User: The target is the YjbR protein from Actinomycetes.

Target sequence: MTLEEVVRYVESLPHVKRKGTEAQPAWYVHDRLVVRQQDSQTLVIRVPLSRRESLLEEYPDTFGVPPRMEAHHKVEAYLEQAEPQAVRTAIDLAWEMQCRTSGSP

Starting minibinder sequence: NFLVRIFRRMLRRVRRILRTLYRISYRIYQILRRHPRPSPARRRLARIHFELLNIIDFFQQIQIDLEDLIRRNQ

The two are predicted to dock like this:
Amino acid sequence: MTLEEVVRYVESLPHVKRKGTEAQPAWYVHDRLVVRQQDSQTLVIRVPLSRRESLLEEYPDTFGVPPRMEAHHKVEAYLEQAEPQAVRTAIDLAWEMQCRTSGSP
Amino acid sequence: NFLVRIFRRMLRRVRRILRTLYRISYRIYQILRRHPRPSPARRRLARIHFELLNIIDFFQQIQIDLEDLIRRNQ
Repeated sequence: MTLEEVVRYVESLPHVKRKGTEAQPAWYVHDRLVVRQQDSQTLVIRVPLSRRESLLEEYPDTFGVPPRMEAHHKVEAYLEQAEPQAVRTAIDLAWEMQCRTSGSP
Repeated sequence: NFLVRIFRRMLRRVRRILRTLYRISYRIYQILRRHPRPSPARRRLARIHFELLNIIDFFQQIQIDLEDLIRRNQ
């Protein structure tokens, strides 16, 4: 999956604002992080914890959780080997989570 | 460069804040994981954890921006 495809998808979502730098853009809704570009090949996506395990099981080549992220309700997505629909699903889940005022996991 | 020294001092402070927030977040995560039984107290702690993660995201953005400012002005 290309970064251009990610940008097109995430910026199509309502109320999304781009922040960050040219090299490491990030996308927020209501000042809450949805997805950040960690590096040229890696996204960080704020998925709800309740969905993280199923995403890892269903798409083991797309997603990973390094130890430093275990407590942070995040996944890394590896663009070189990513299934595009899996990445779009994770972004949708992150957007929905951050749009809710209650903040339920 | 005088500006770069200021930015580095700010970056050190932000990194220190983040280390503390990471430790607190990890501790809350462990508590929630080891006590899965639903309760009003657990729901409040989970909400606190969720808001803390948004605060961590905020400080991580500041860290990234400061690192870029330092790079651009060296």

All structures and binding effects here come from computation, not measurement.

The first step is N54S with Q60N. The binder's Asn54 rests on the target's Arg32 and hydrogen-bonds to its Arg46 and Gln98, while Gln60 bonds to the target's Arg36 and Lys74. Would these substitutions tighten or loosen the grip?

Expert: Loosen it greatly, by prediction. The variant cannot be placed reliably on the target. Both new side chains are shorter and may fall short of their partners.

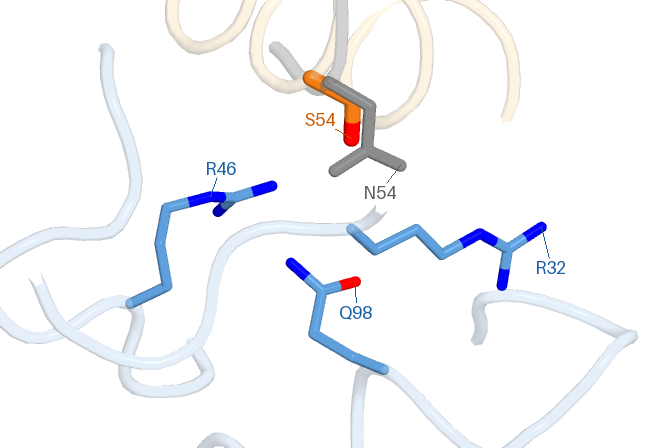
N54S overlaid on the earlier pose near Arg32, Arg46 and Gln98, with the old side chain gray, the new one orange and target residues blue. These views use one predicted model apiece and draw its polar contacts as dashes; the description keeps to bonds found in a majority of the models.

User: His49 hydrogen-bonds to the target's Ala71 backbone and lies against its His73; Glu51 forms a salt bridge with the target's Arg32. Do H49W and E51A make a better binder?

Expert: No, a far worse one is predicted, with no dependable binding arrangement. Tryptophan may crowd the target's loop, and alanine cannot pair with arginine, but either could be responsible.

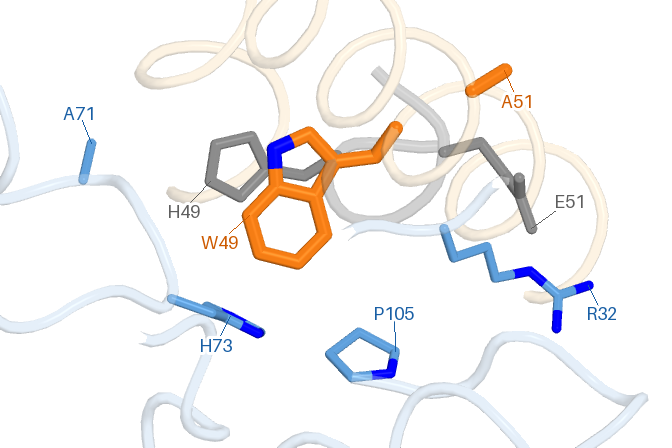
H49W and E51A near the target's Arg32, Ala71 and His73.

User: Arg33 pairs with the target's Glu70. Asp57 pairs with the target's Arg46 and Lys74, touches its Leu33 and makes a backbone hydrogen bond with its Arg36. Is the R33S, D57K variant stronger than the running best?

Expert: No, it is predicted to be weaker. The binder sits differently, and neither new residue holds a lasting contact. Lysine at 57 is probably repelled by the positive groups that attract aspartate.

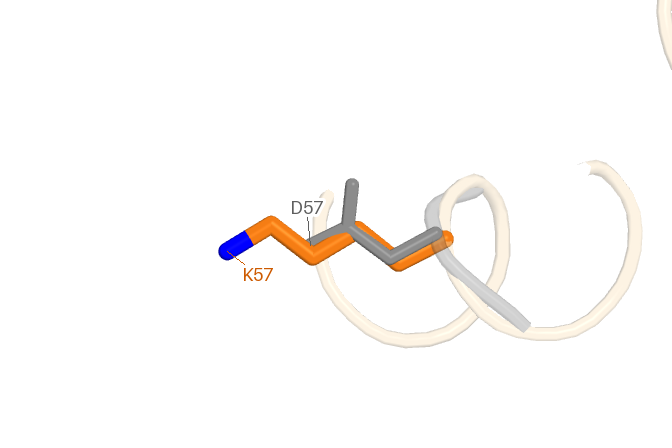
D57K with the old binder overlaid on the new pose, and no target residue near enough to draw.

User: Next come R13I, Y22R, Y26R and Q61E. Arg13 has no regular partner, Tyr22 and Tyr26 lean on the target's His72 and Ala71 respectively, and Gln61 hydrogen-bonds to its Tyr28 and Arg36. Should this variant bind worse?

Expert: Yes, worse in the predictions. Ile13 stays uninvolved, and the new arginines only graze the loop. Glu61 keeps the bond to the target's Tyr28, adds one to its Gly20 backbone and pairs with its Arg36, though Gln60 loses its hydrogen bonds. Losing the aromatic rings may outweigh Glu61's gains.

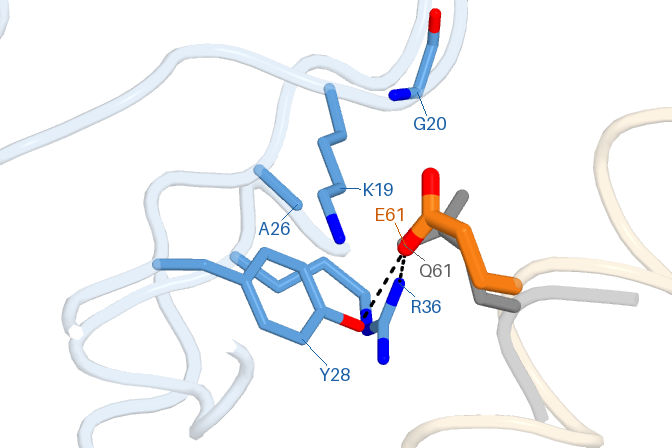
Q61E near the target's Gly20, Tyr28 and Arg36.

User: Assess whether Q61V with D68Y is likely to gain or lose affinity. Gln61 has those same bonds, and Asp68 touches the target's Thr21.

Expert: It is expected to lose a great deal. Tyr68 meets the target's Ala23 instead, and Val61 only brushes its Ala26, Tyr28 and Arg36. The binder's Asp57 and Gln60 also lose their bonds to Arg36. A short, nonpolar side chain seems ill suited to this polar patch.

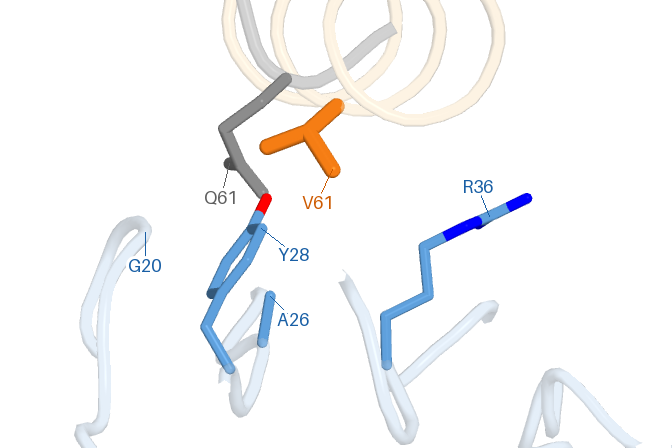
Q61V near the target's Ala26, Tyr28 and Arg36.

User: Arg47 skims the target's Ser102 and Gly103, and Phe50 sits against its Met97. Weaker or stronger: the binder with R47Q and F50L?

Expert: Much weaker, as modelled. Gln47 finds no partner, while Leu50 keeps the target's Met97 and reaches its Thr101. Nearby, the binder's Asn54 loses its bond to the target's Arg46. The flat ring may help seat the helix, though the contacts do not clearly explain so large a drop.

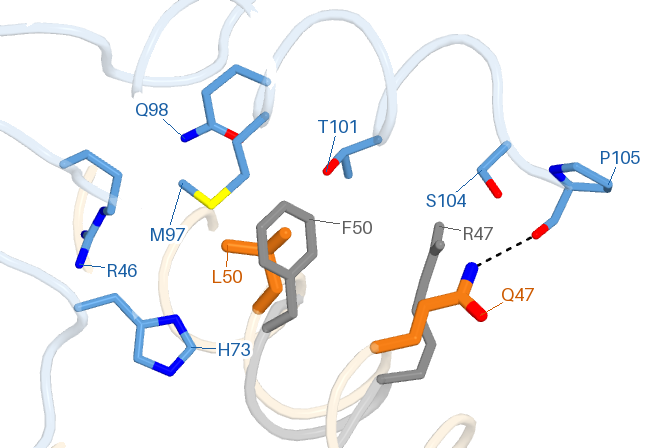
F50L and R47Q near the target's Arg46, Met97 and Thr101.

User: Tyr29 touches the target's Leu49, Glu70 and Ala71, hydrogen-bonding to Glu70, and Asp57 pairs with its Arg46 and Lys74. Would Y29F with D57E tighten or loosen the grip?

Expert: Loosen it, the predictions say. Phe29 gives up the hydrogen bond and the target's Leu49. Glu57 pairs with the target's Arg36 and Lys74 but no longer its Arg46. The longer side chain may misplace the charge, although the missing hydroxyl could also matter.

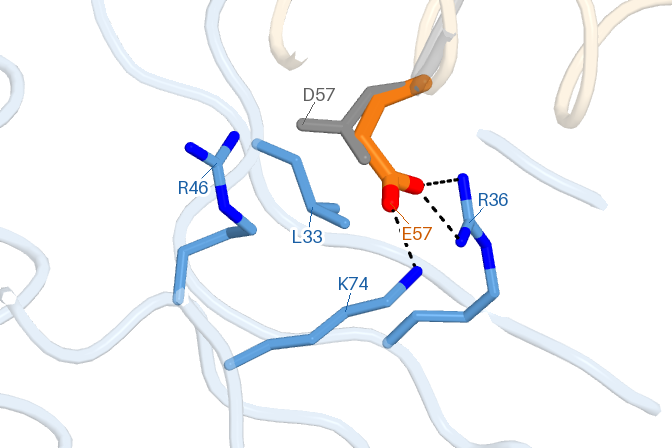
D57E among the target's Leu33, Arg36, Arg46 and Lys74.

User: Ser25 lightly touches the target's Ala71 and His72, and Leu53 lies against its His72 and His73. Do S25N and L53D make a better binder?

Expert: Yes, they are predicted to, and both carry forward in the new running best. Asn25 hydrogen-bonds to the target's Ala71 backbone and His72. Asp53 bonds to both histidines and the His73 backbone, and Phe50 gains contact with His73. The loop's polar groups probably benefit from these partners, though the credit cannot be divided.

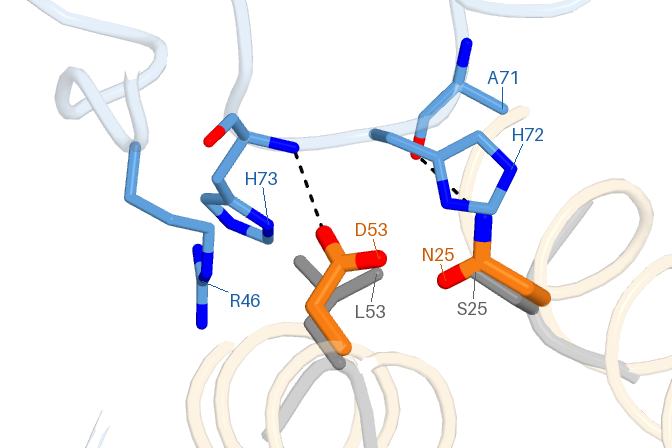
L53D and S25N near the target's Ala71, His72 and His73.

User: Asn25 now has those bonds, and Tyr29 still bonds to the target's Glu70. Is the N25L, Y29H variant stronger than the running best?

Expert: No, it is computed to be equivalent and is not kept. Leu25 rests on the target's Ala71 and His72 without hydrogen bonds, and His29 touches only Ala71. Asp53 gains a salt bridge to the target's Arg46, which may compensate. The lost bonds appear dispensable here.

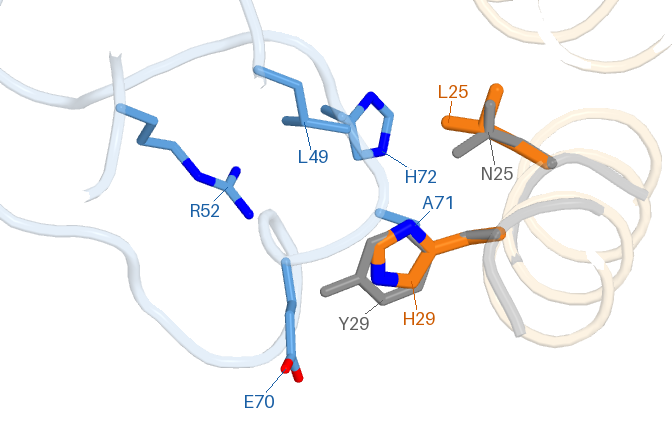
Y29H and N25L near the target's Glu70, Ala71 and His72.

User: Consider Y29R, R47E, F50H and E51V. Tyr29 bonds to the target's Glu70, Arg47 touches its Pro105 and lies near its Arg32, Phe50 contacts its His73, Met97 and Thr101, and Glu51 pairs with its Arg32. Should this variant bind worse?

Expert: Yes, far worse by prediction. Arg29 shifts to the target's Leu49 and His72, His50 retains only its Met97, and Glu47 and Val51 hold nothing consistently. The binder's Tyr22 and Asn25 also leave His72. Reduced packing and the lost salt bridge are plausible causes, but none is isolated.

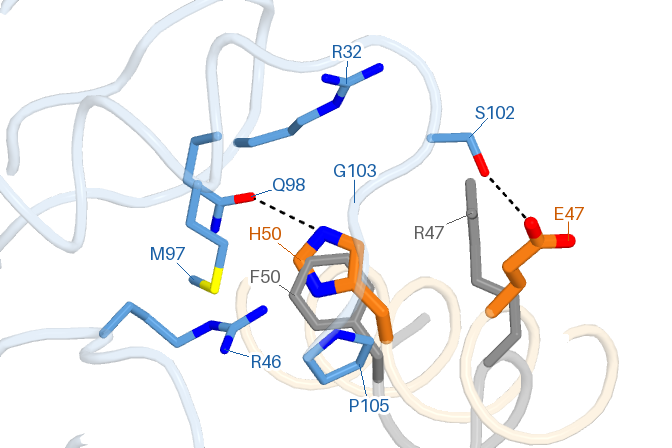
F50H and R47E near the target's Arg32, Met97 and Pro105.

User: Assess whether R47E with F58H is likely to gain or lose affinity. Arg47 still sits near the target's like-charged Arg32, and Phe58 has no regular partner.

Expert: It is predicted to gain, and becomes the running best. Glu47 just brushes the target's Gly103 and Ser104. His58 settles against the target's Tyr28 and Asp31, bonding to the Asp31 backbone as phenylalanine's ring cannot. Relieved repulsion and this new anchor may both help.

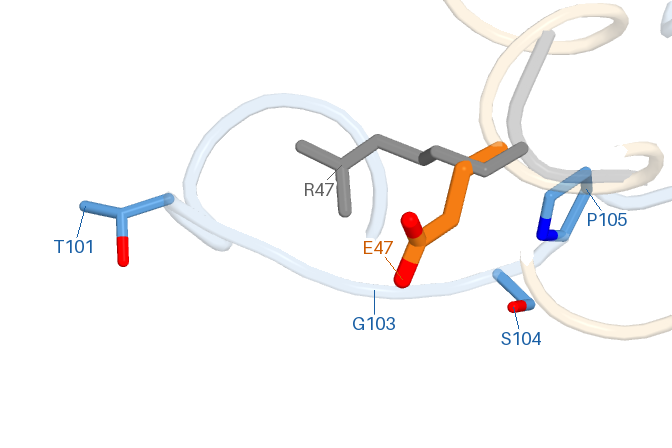
R47E near the target's Gly103, Ser104 and Pro105.

User: Asp53 hydrogen-bonds to the target's His72 and His73, and Arg72 grazes its Glu22. Weaker or stronger: the binder with D53F and R72F?

Expert: Far weaker, as computed. Phe72 makes no lasting contact. Phe53 touches both histidines without hydrogen bonds, and the binder's Asn25 loses its hold on the loop. The bulky ring probably disrupts this polar network.

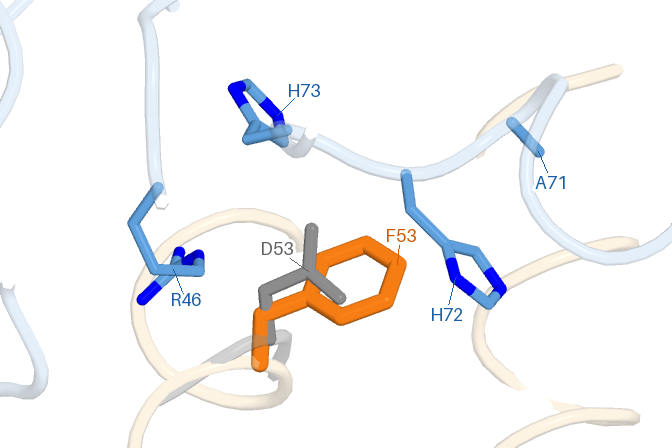
D53F near the target's Arg46, His72 and His73.

User: Arg33 pairs with the target's Glu70, while Arg43 has no regular partner. Would R33Q with R43Y tighten or loosen the grip?

Expert: Neither, by prediction, so the running best stands. Neither new residue engages the target, suggesting that the Arg33 salt bridge contributes little. That points toward D57K as the likelier problem in the earlier R33S pairing.

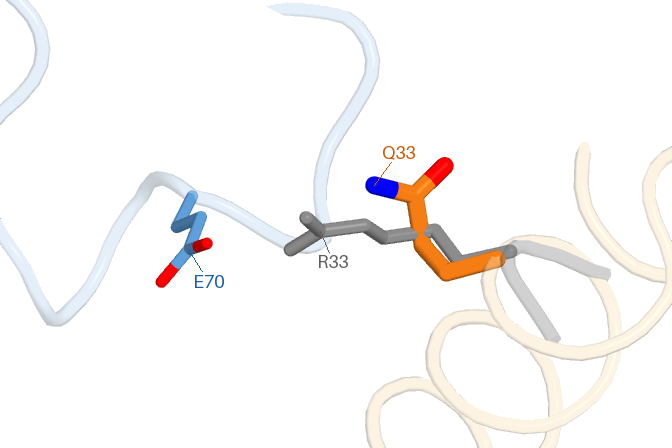
R33Q near the target's Glu70.

User: Do N54P, F59Y, Q60E and Q61E make a better binder? Asn54 hydrogen-bonds to the target's Arg46 and Gln98, Gln60 to its Arg36 and Lys74, and Gln61 to its Tyr28 and Arg36. Phe59 has no regular partner.

Expert: Yes, the predictions favor them, and all carry forward. Glu60 forms salt bridges with the target's Arg36 and Lys74, and Glu61 pairs with Arg36 while still bonding to Tyr28. Pro54 and Phe50 now lie against the target's Arg32, Asp53 moves from its His72 toward its Arg46, and Tyr59 stays uninvolved. Matching the positive patch with acids is a likely reason. Proline usually strains a helix, and its own contribution is unclear.

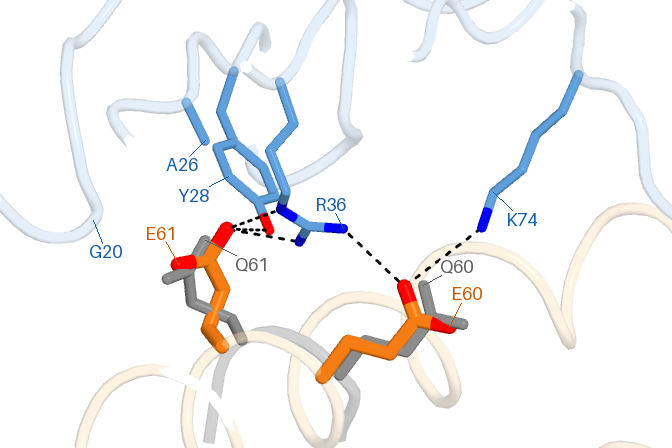
Q61E and Q60E near the target's Tyr28, Arg36 and Lys74.

User: His49 contacts the target's Ala71 backbone and His73, and Ile64 nestles against its Thr21, Gln24 and Arg36. Is the H49Y, I64W variant stronger than the running best?

Expert: No, weaker in the predictions. Tyr49 preserves those contacts and adds the target's Leu49, but Trp64 keeps only its Arg36, and the binder's Asp68 leaves its Thr21. Tryptophan may be too bulky there, though Tyr49 could share the blame.

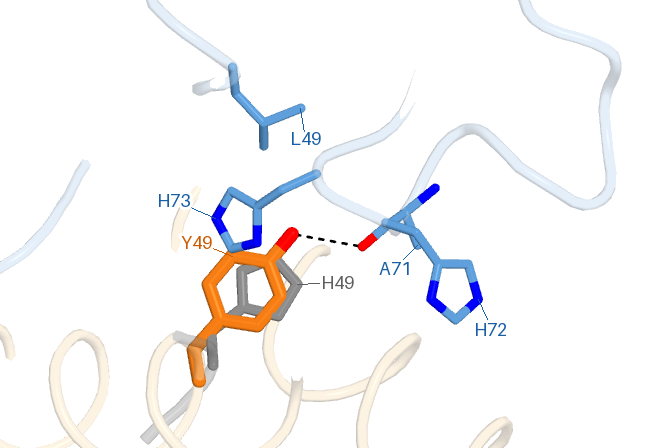
H49Y near the target's Leu49, Ala71 and His73.

User: Phe50 contacts the target's Arg32, Met97 and Pro105, while Asp57 pairs with its Arg46 and touches its Leu33 and Arg36. Should the F50D, D57Y variant bind worse?

Expert: Yes, it is expected to be much worse, and no trustworthy placement emerges. Putting a charge against methionine and replacing a salt bridge with a bulky ring probably mismatches both sites.

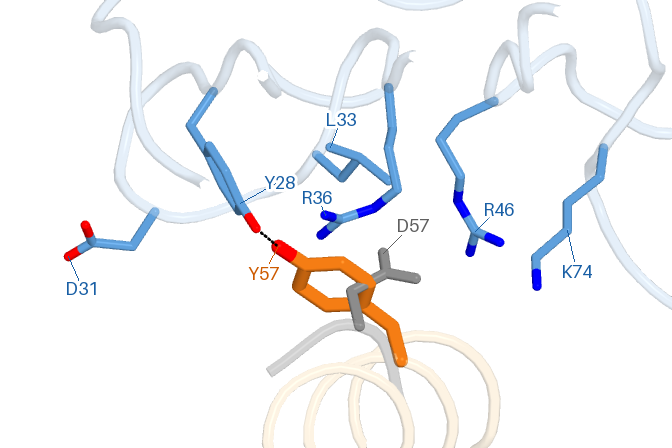
D57Y near the target's Leu33, Arg36, Arg46 and Lys74.

User: Assess whether Y22F, N25L, H49Y and P54V together gain or lose affinity. Tyr22 touches the target's His72, Asn25 bonds to its Ala71 and His72, His49 contacts its Ala71 and His73, and Pro54 rests on its Arg32.

Expert: They are predicted to lose it. Phe22 and Val54 keep their partners and Tyr49 adds the target's Leu49, but Leu25 forms no hydrogen bonds, and Phe50 leaves the target's Arg32. Leu25 is tolerated in an earlier step, so the contacts identify no clear cause.

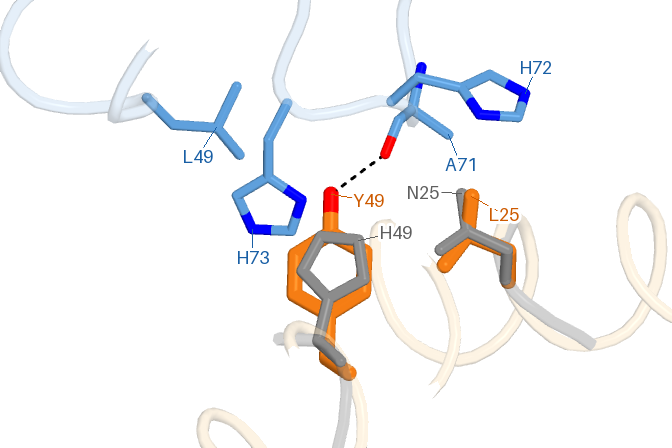
H49Y and N25L near the target's Leu49, Ala71, His72 and His73.

User: Which design is best overall, and what does this target want?

Expert: The best carries S25N, R47E, L53D, N54P, F58H, F59Y, Q60E and Q61E. It is predicted to bind far better than the start, with a confidently modelled interface.

Final sequence: NFLVRIFRRMLRRVRRILRTLYRINYRIYQILRRHPRPSPARRRLAEIHFELDPIIDHYEEIQIDLEDLIRRNQ

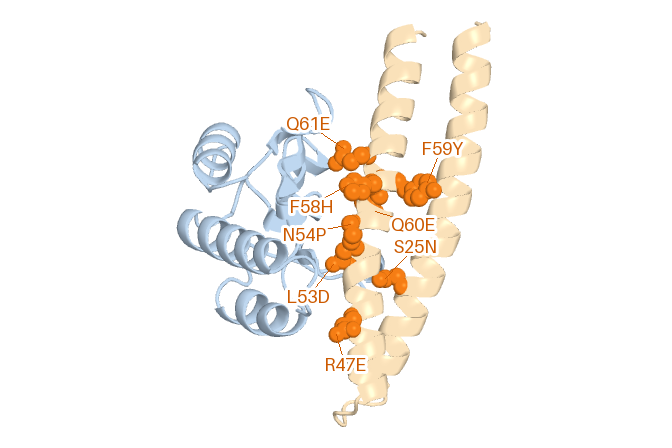
The final complex, with the target pale blue, the binder pale orange and side chains that differ from the start as orange spheres.

The predictions favor acids on the binder's second helix facing the target's Arg32, Arg36, Arg46 and Lys74: short aspartates at 53 and 57, and longer glutamates at 60 and 61. Around them, they favor Phe50 against the target's Met97, a compact Pro54 against its Arg32, His58 bonding to its Asp31 backbone, and Ile64 beside its Thr21 and Gln24.

The target's Ala71 to His73 loop is best served by the binder's Tyr22, Tyr26 and Tyr29 rings, with hydrogen bonds from Asn25, His49 and Asp53. Positions 25 and 29 allow some variation, and Arg33 appears dispensable.

Because substitutions come in groups, the warnings are inferences. The predictions argue against positive charge at 47 or 57, bulkier rings at 49, 53, 57 or 64, replacing Phe50, dropping the acid at 51, and short side chains at 60 or 61.